Engineer: A lone cysteine sits at the end of a valine-rich helix in the site on our target, a bacterial dehydrogenase or possibly one domain of it.

The target sequence is: MVFISSESARNIPADMIHYGVTKTAQLSLARGLAKYVAGSGVTVNSVLPGPTISDGFAEMLKDDVAKTGKSLEELAKAFVMTHRPSSVIQRAASVEEVANMVVYVCSPQASATSGAALRVDGGVVDDIL

The starting design, a 63-residue minibinder, is: GIYLIKDGNTFIVLVFEDGVLKSPVFVDNDESLAKAVAEKLSDYVKSVSSDDDDYDVQYINLN

Folding the sequences together gives this model.
């Protein structure tokens, strides 16, 4: 079982407090459910993406793409470096990169991972954990 | 089979194997991510399955 949360569950944006609250609540829910099913062989985790080139993110940048002639990836990188300067990969992730983490966590190979909040945020959360 | 269920702004990916629910994924307000997860789970299950079951993603909209 996997809940898609966000790096904003840990680094709550001051202009999106309610979003951060809902995303942190998902971490608590996933942790509680992991404990509730303890010993069953069912794992429960949260996955925390950072900036990700979703359809919504692409739509937000589409006017700037048309105006500047720059690629979506170029503009998404600039957005990340402006608003998430702690990013280690220094770009937005693709939805495919986030999905790869989710598929791994769902697989039998991740059977020892439960009750965890797992980052796939490109290092945006400025902490070791 | 594999199901991507849309209910308003919430997306749920369900995997059923022999009538048993496996590995549900809850995605809030991100359809493109939910689709990517569903399709990659389909690809994974097809790659490790030895049976002839169809694990193509089935899309369900509840609204």
């Amino acid at each position: 079982m996997v809940f898609i949360s966000s790096e904003s569950a840990r680094n709550i944006p001051a202009d999106m407090i309610h979003y951060g609250v809902t995303k942190t609540a998902q971490l608590s829910l996933a942790r509680g459910l992991a404990k509730y099913v303890a010993g069953s062989g069912v794992t429960v985790n949260s996955v925390l993406p950072g900036p990700t080139i979703s359809d919504g993110f692409a739509e937000m940048l589409k006017d700037d793409v048309a105006k500047t002639g720059k690629s979506l990836e170029e503009l998404a990188k600039a957005f990340v470096m402006t608003h998430r300067p702690s990013s280690v990969i220094q770009r937005a992730a693709s939805v495919e990169e986030v999905a790869n983490m989710v598929v791994y966590v769902c697989s039998p190979q991740a059977s020892a991972t439960s009750g965890a909040a797992l980052r796939v945020d490109g290092g945006v959360v400025d902490d070791i954990l | 089979g594999i199901y991507l269920i849309k209910d308003g702004n919430t997306f749920i990916v369900l995997v059923f194997e022999d009538g048993v629910l496996k590995s549900p994924v809850f995605v809030d307000n991100d359809e493109s991510l939910a689709k990517a997860v569903a399709e990659k789970l389909s690809d994974y299950v097809k790659s490790v399955s030895s049976d002839d079951d169809d694990y193509d993603v089935q899309y369900i909209n509840l609204n």

How do they meet?

Analyst: Every structure and every effect on binding here is computed, not measured. The binder's third strand pairs with the target's first strand, Met1 to Ile4. The binder's helix lies against the target helix that runs from Val95 to that cysteine, Cys106. Each variant is compared with the working design, meaning the best so far.

Engineer: What happens with P24E/V27Y/D28V/Y44L, spanning the binder's third strand and helix?

Analyst: It underperforms in silico and is dropped. Originally, binder Pro24 rests on target Met1 and makes a backbone hydrogen bond with Val2. Binder Val27 meets target Ile4, Asp28 grazes target Lys23 and Gln26, and Tyr44 covers target Val103 and Ser107. The variant cannot be placed reliably, so its contacts are unknown, and no single substitution can be blamed.

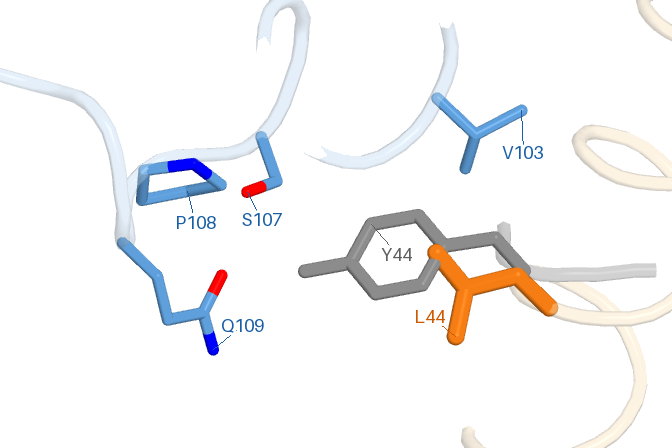
Y44L is shown with the old side chain in gray, the new one in orange, and target Val103, Ser107, Pro108 and Gln109 in blue. In every panel, a dashed line is a polar contact in that particular model; some don't hold up in repeat predictions, and the text doesn't count them.

Engineer: And K40D, in the binder's helix?

Analyst: That underperforms by a wide margin in silico, so Lys40 stays. The lysine lies along target Glu96, Ala99 and Asn100, forming a salt bridge with the glutamate and a hydrogen bond with the asparagine. The variant has no dependable modelled position, but aspartate is probably too short for those contacts and would bring a negative charge near Glu96.

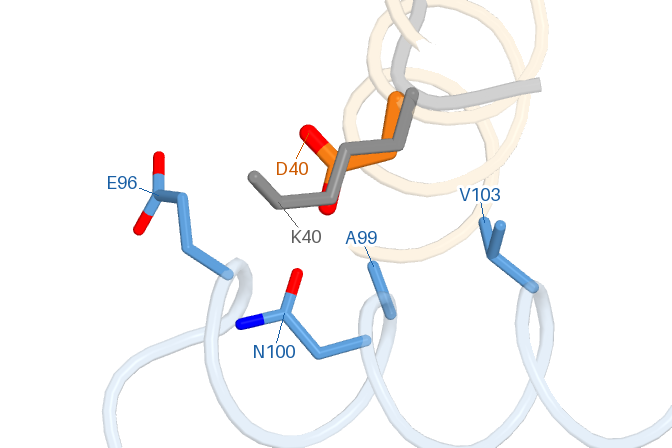
K40D is shown with target Glu96, Ala99, Asn100 and Val103.

Engineer: What about S23R, in the third strand?

Analyst: The prediction is about level, and serine is retained. Either residue rests against target Cys106 and hydrogen bonds to its backbone. Arginine's extra length and charge find no new partner.

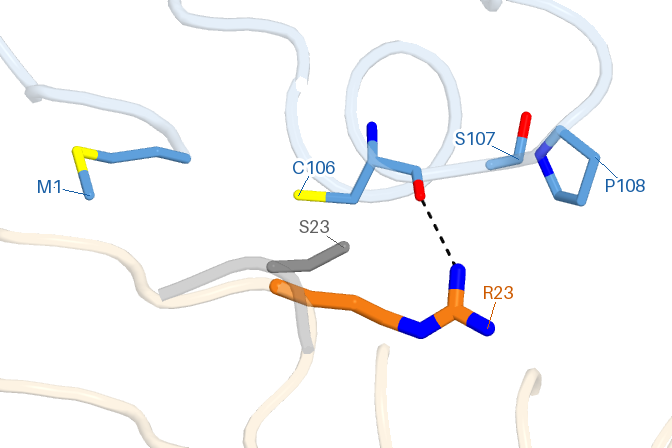
S23R is shown beside target Met1, Cys106, Ser107 and Pro108.

Engineer: How does F26M fare, further along that strand?

Analyst: It roughly ties in silico and is not adopted. Binder Phe26 lies against target Met1 and Phe3, while its backbone hydrogen bonds with Val2 and Ile4. Methionine keeps all of that except the Met1 contact, and elsewhere binder Ser32 stops leaning on target Ser54. A flexible hydrophobic side chain seems adequate while the strand pairing holds.

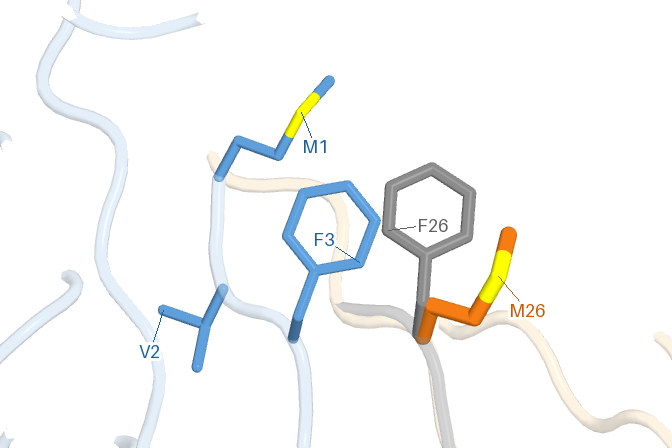
F26M is shown with target Met1, Val2 and Phe3.

Engineer: What comes of P24V/V27W/S32K/Y44W?

Analyst: In silico it underperforms the working design, which stands. Binder Ser32, early in the helix, normally sits against target Ser54 and Asp55 and hydrogen bonds to the backbone of Asp55. The other substitutions alter the residues facing target Met1, Ile4, Val103 and Ser107. The larger side chains may crowd the interface, but without a trustworthy arrangement of the complex, that is a guess.

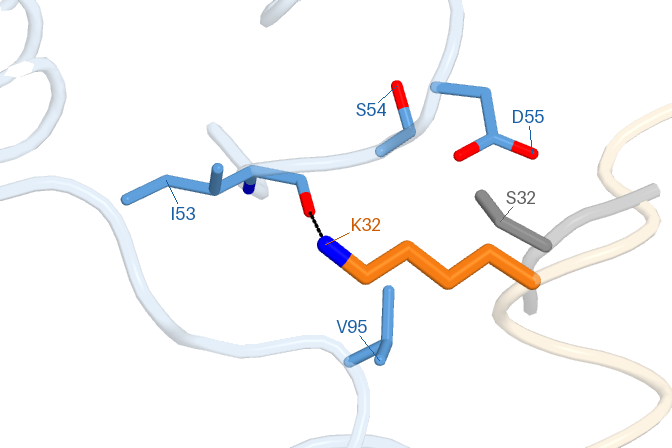
S32K is shown near target Ile53, Ser54, Asp55 and Val95.

Engineer: And F26W/D28E/S32N/Y44S?

Analyst: This set underperforms in silico too and is discarded. It enlarges the binder's ring at target Met1 and Phe3, lengthens the acid near Lys23, replaces the serine at Asp55, and removes the ring over Val103. Losing that ring could be costly, but the binder's placement is uncertain and the effects cannot be separated.

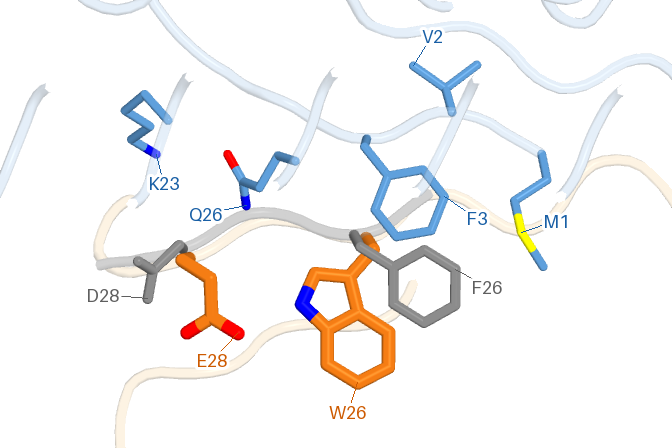
F26W and D28E are shown with target Met1, Val2, Phe3, Lys23 and Gln26.

Engineer: Back on the strand, what does S23M do?

Analyst: It makes little computed difference, so Ser23 remains. Methionine still touches target Cys106 but gives up the hydrogen bond to its backbone, which suggests that bond is dispensable.

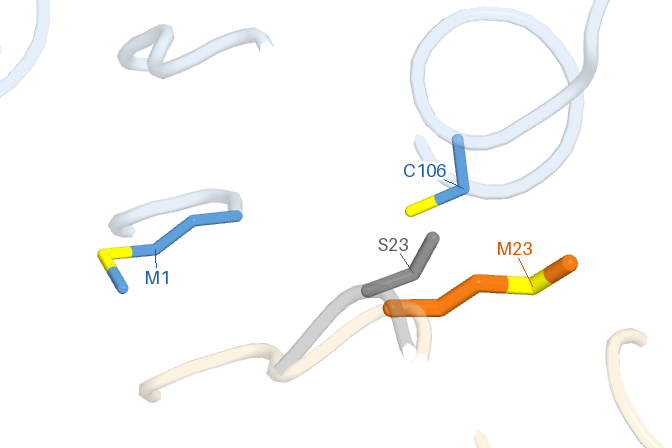
S23M is shown beside target Met1 and Cys106.

Engineer: What about D30S, in the loop before the binder's helix?

Analyst: It comes out about even in silico and is not taken up. Aspartate skims target Ser54, and serine skims both Ser54 and Asp55. Binder Ser32 gains a hydrogen bond to Asp55 but loses its packing against Ser54, and binder Glu31 comes close to the like charge of Asp55. Binder Lys40 also loses its salt bridge with target Glu96. These shifts may offset one another, or each may matter little.

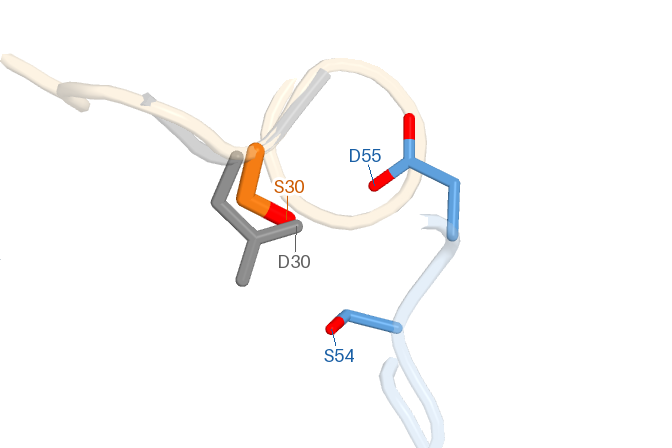
D30S is shown with target Ser54 and Asp55.

Engineer: How about Y44H, in the helix?

Analyst: Histidine underperforms tyrosine in silico, so Tyr44 is kept. Tyrosine lies over target Val103 and Ser107, whereas the variant has no reliable placement. A smaller, more polar ring plausibly covers that valine less well. The earlier sets that put leucine, tryptophan or serine here also fall behind, which fits a preference for tyrosine without proving it.

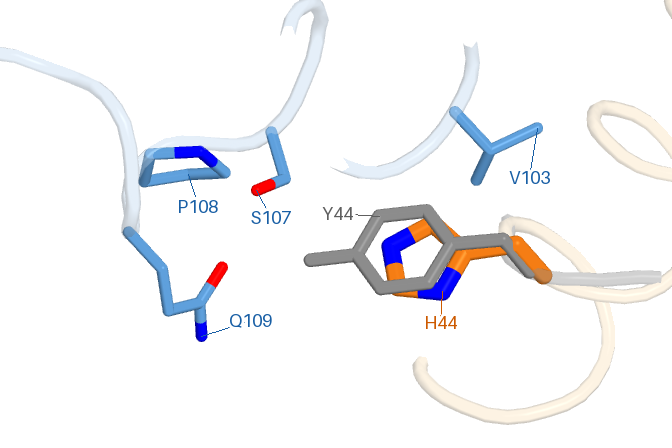
Y44H is shown with target Val103, Ser107, Pro108 and Gln109.

Engineer: What is the result for P24I, in the third strand?

Analyst: It outperforms in silico and becomes the working design. Isoleucine keeps the backbone hydrogen bond with target Val2, although proline's contact with Met1 goes, as does the bond from binder Ser23 to target Cys106. The contacts therefore don't explain the gain. Isoleucine generally suits a beta strand better than proline does, so it may steady the pairing edge.

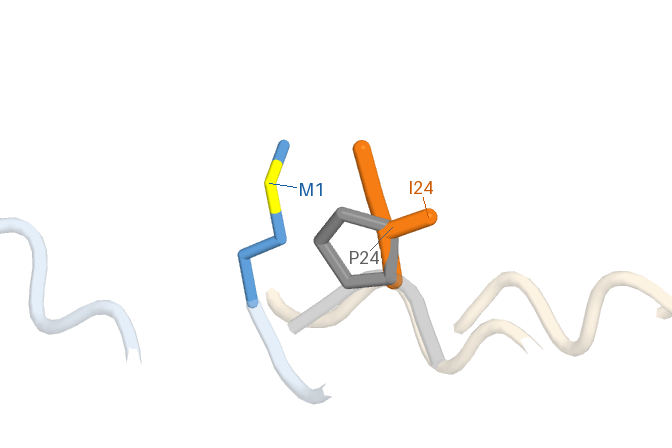
P24I is shown beside target Met1.

Engineer: With Ile24 in place, what does S23F do next door?

Analyst: It underperforms in silico, leaving serine in place. Both residues touch target Cys106, so the contacts offer no clear cause. Flexible arginine and methionine are tolerated here, hinting that a rigid ring is harder to accommodate, though those variants have proline as their neighbour.

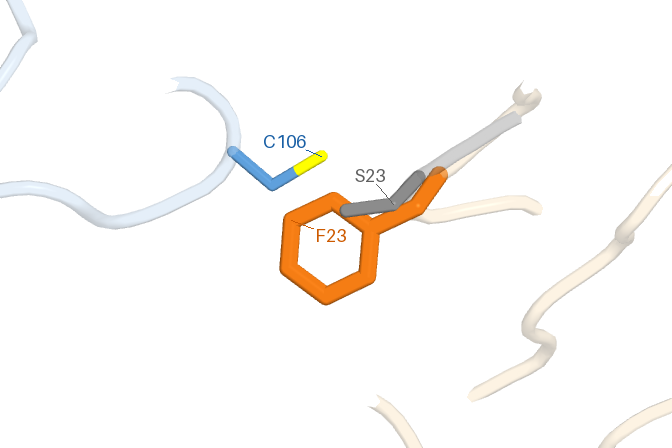
S23F is shown against target Cys106.

Engineer: And F26L/S32L/A36G/L41K, across the strand and helix?

Analyst: That variant underperforms heavily in silico and is set aside. In the working design, Phe26 meets target Met1 and Phe3, Ser32 bonds to the backbone of target Asp55, Ala36 rests on target Val95, and Leu41 on target Val103 and Cys106. No credible placement emerges afterwards. Glycine may loosen the helix, and lysine would put a charge on a hydrophobic patch, but neither effect is isolated.

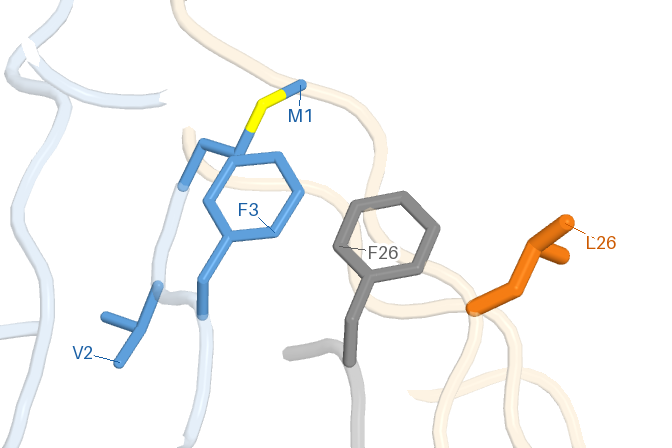
F26L is shown with target Met1, Val2 and Phe3, with the variant laid onto the earlier design's pose.

Engineer: What does V37I do, in the middle of the helix?

Analyst: Isoleucine outperforms valine in silico and is carried forward with Ile24. Valine contacts Ala99 and Val102 on the target's helix. Isoleucine keeps both and also reaches Ile4 on the target's strand. Its extra carbon probably fills hydrophobic space between the two.

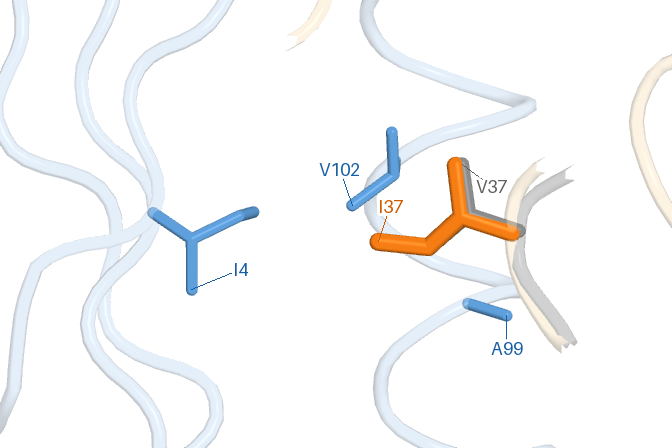
V37I is shown with target Ile4, Ala99 and Val102.

Engineer: And L33A, one turn earlier?

Analyst: The variant underperforms in silico, so Leu33 stays. Leucine nestles against target Val95 and Val98, while alanine scarcely reaches Val95. Alanine is comfortable in helices, so the likelier cost is lost hydrophobic packing.

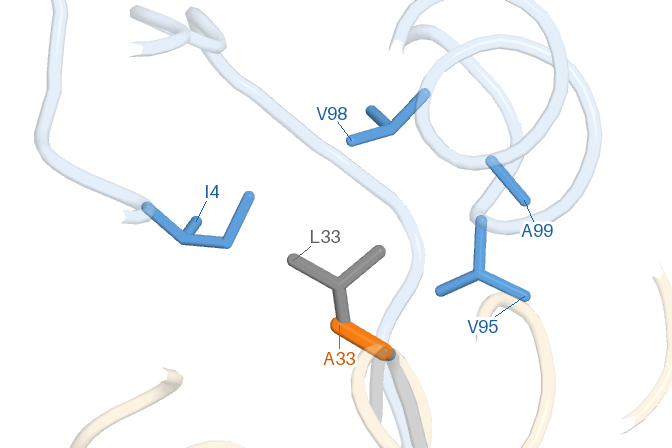
L33A is shown with target Ile4, Val95, Val98 and Ala99.

Engineer: How does T10S/D28E/D30S/Y59F compare?

Analyst: It outperforms the working design in silico, and all four substitutions are kept. Binder positions 10 and 59, in the second and fourth strands, have no persistent target contact before or after. Binder Asp28 grazes target Lys23 at this stage, and glutamate brushes Gln26 as well. Binder Ser30 adds a faint touch of target Asp55 to that of Ser54. Meanwhile, binder Tyr44 loses a hydrogen bond it has picked up with target Gln109. These marginal changes don't explain the gain. D30S alone is neutral in the starting design, and no substitution can take individual credit.

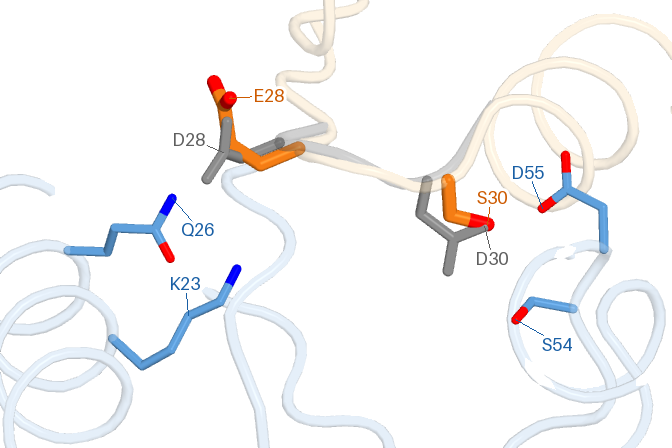
D28E and D30S are shown with target Lys23, Gln26, Ser54 and Asp55.

Engineer: What if E28K reverses the charge at binder position 28?

Analyst: Lysine underperforms in silico, and Glu28 is retained. Glutamate lightly touches target Lys23 and Gln26, while lysine holds no lasting contact. Repulsion from Lys23 is a reasonable inference, since charges can interact without close packing.

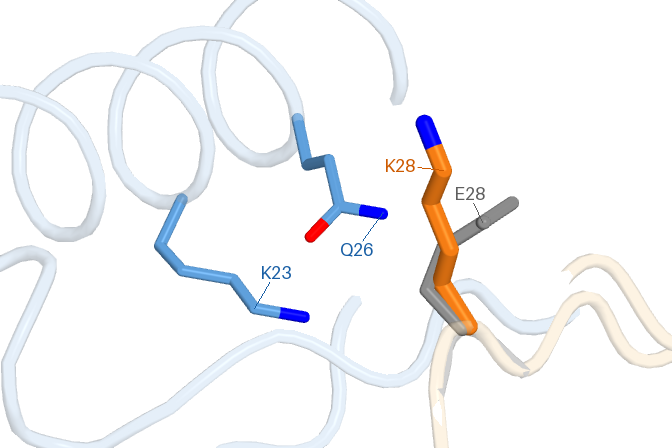
E28K is shown near target Lys23 and Gln26.

Engineer: And D53E, in a binder loop?

Analyst: The computed result is essentially unchanged, so Asp53 stays. Neither acid engages the target consistently, and the substitution preserves the charge.

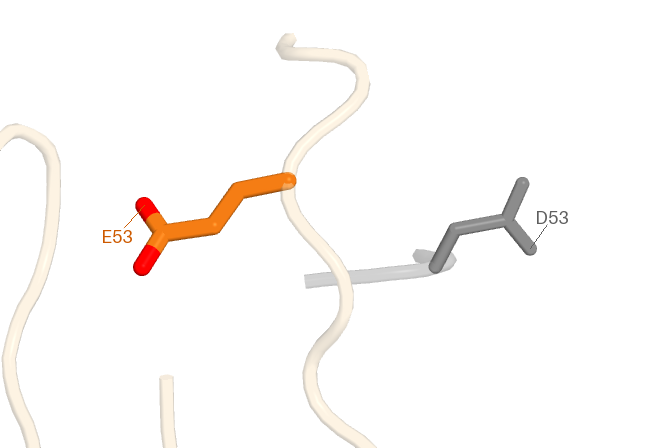
D53E is shown with the old binder laid onto the new pose and no target residue close enough to draw.

Engineer: Which design is best overall?

Analyst: The one carrying T10S/P24I/D28E/D30S/V37I/Y59F. It far outperforms the start in silico, and its interface is predicted with confidence.

Its sequence is: GIYLIKDGNSFIVLVFEDGVLKSIVFVENSESLAKAIAEKLSDYVKSVSSDDDDYDVQFINLN

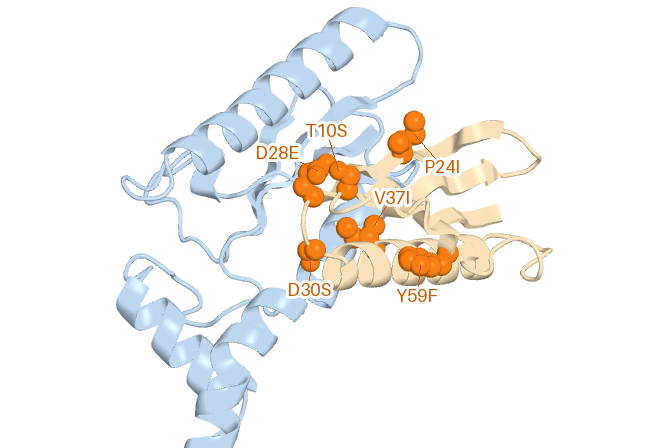
The whole final complex is shown with the target in pale blue, the binder in pale orange, and the side chains that differ from the start as orange spheres.

Engineer: So what does this target want from a binder?

Analyst: The predictions favor a paired strand beside a helix with a hydrophobic face. On the binder's strand, Ile24 and Phe26 make backbone hydrogen bonds with target Val2, and Phe26 also with Ile4. Binder Val25, Phe26 and Val27 supply nonpolar packing along that edge. Isoleucine is preferred to proline at 24, and methionine can stand in at 26.

On the binder's helix, they favor substantial aliphatic side chains: Leu33 against target Val95 and Val98, and Ile37 across target Ile4, Ala99 and Val102. Lysine suits position 40, beside target Glu96 and Asn100, although the final model lacks the salt bridge, and tyrosine suits 44, over target Val103 and Ser107. Binder Ser32, Ala36 and Leu41 complete the face at target Asp55, Val95 and Val103 respectively, though none is varied alone. At the rim, an acid is favored at binder position 28, near target Lys23.

For predicted binding, the binder substitutions to avoid are phenylalanine at 23, lysine at 28, alanine at 33, histidine at 44 and especially aspartate at 40. Replacing several of the closely packed residues at once is also disfavored in every combination tried.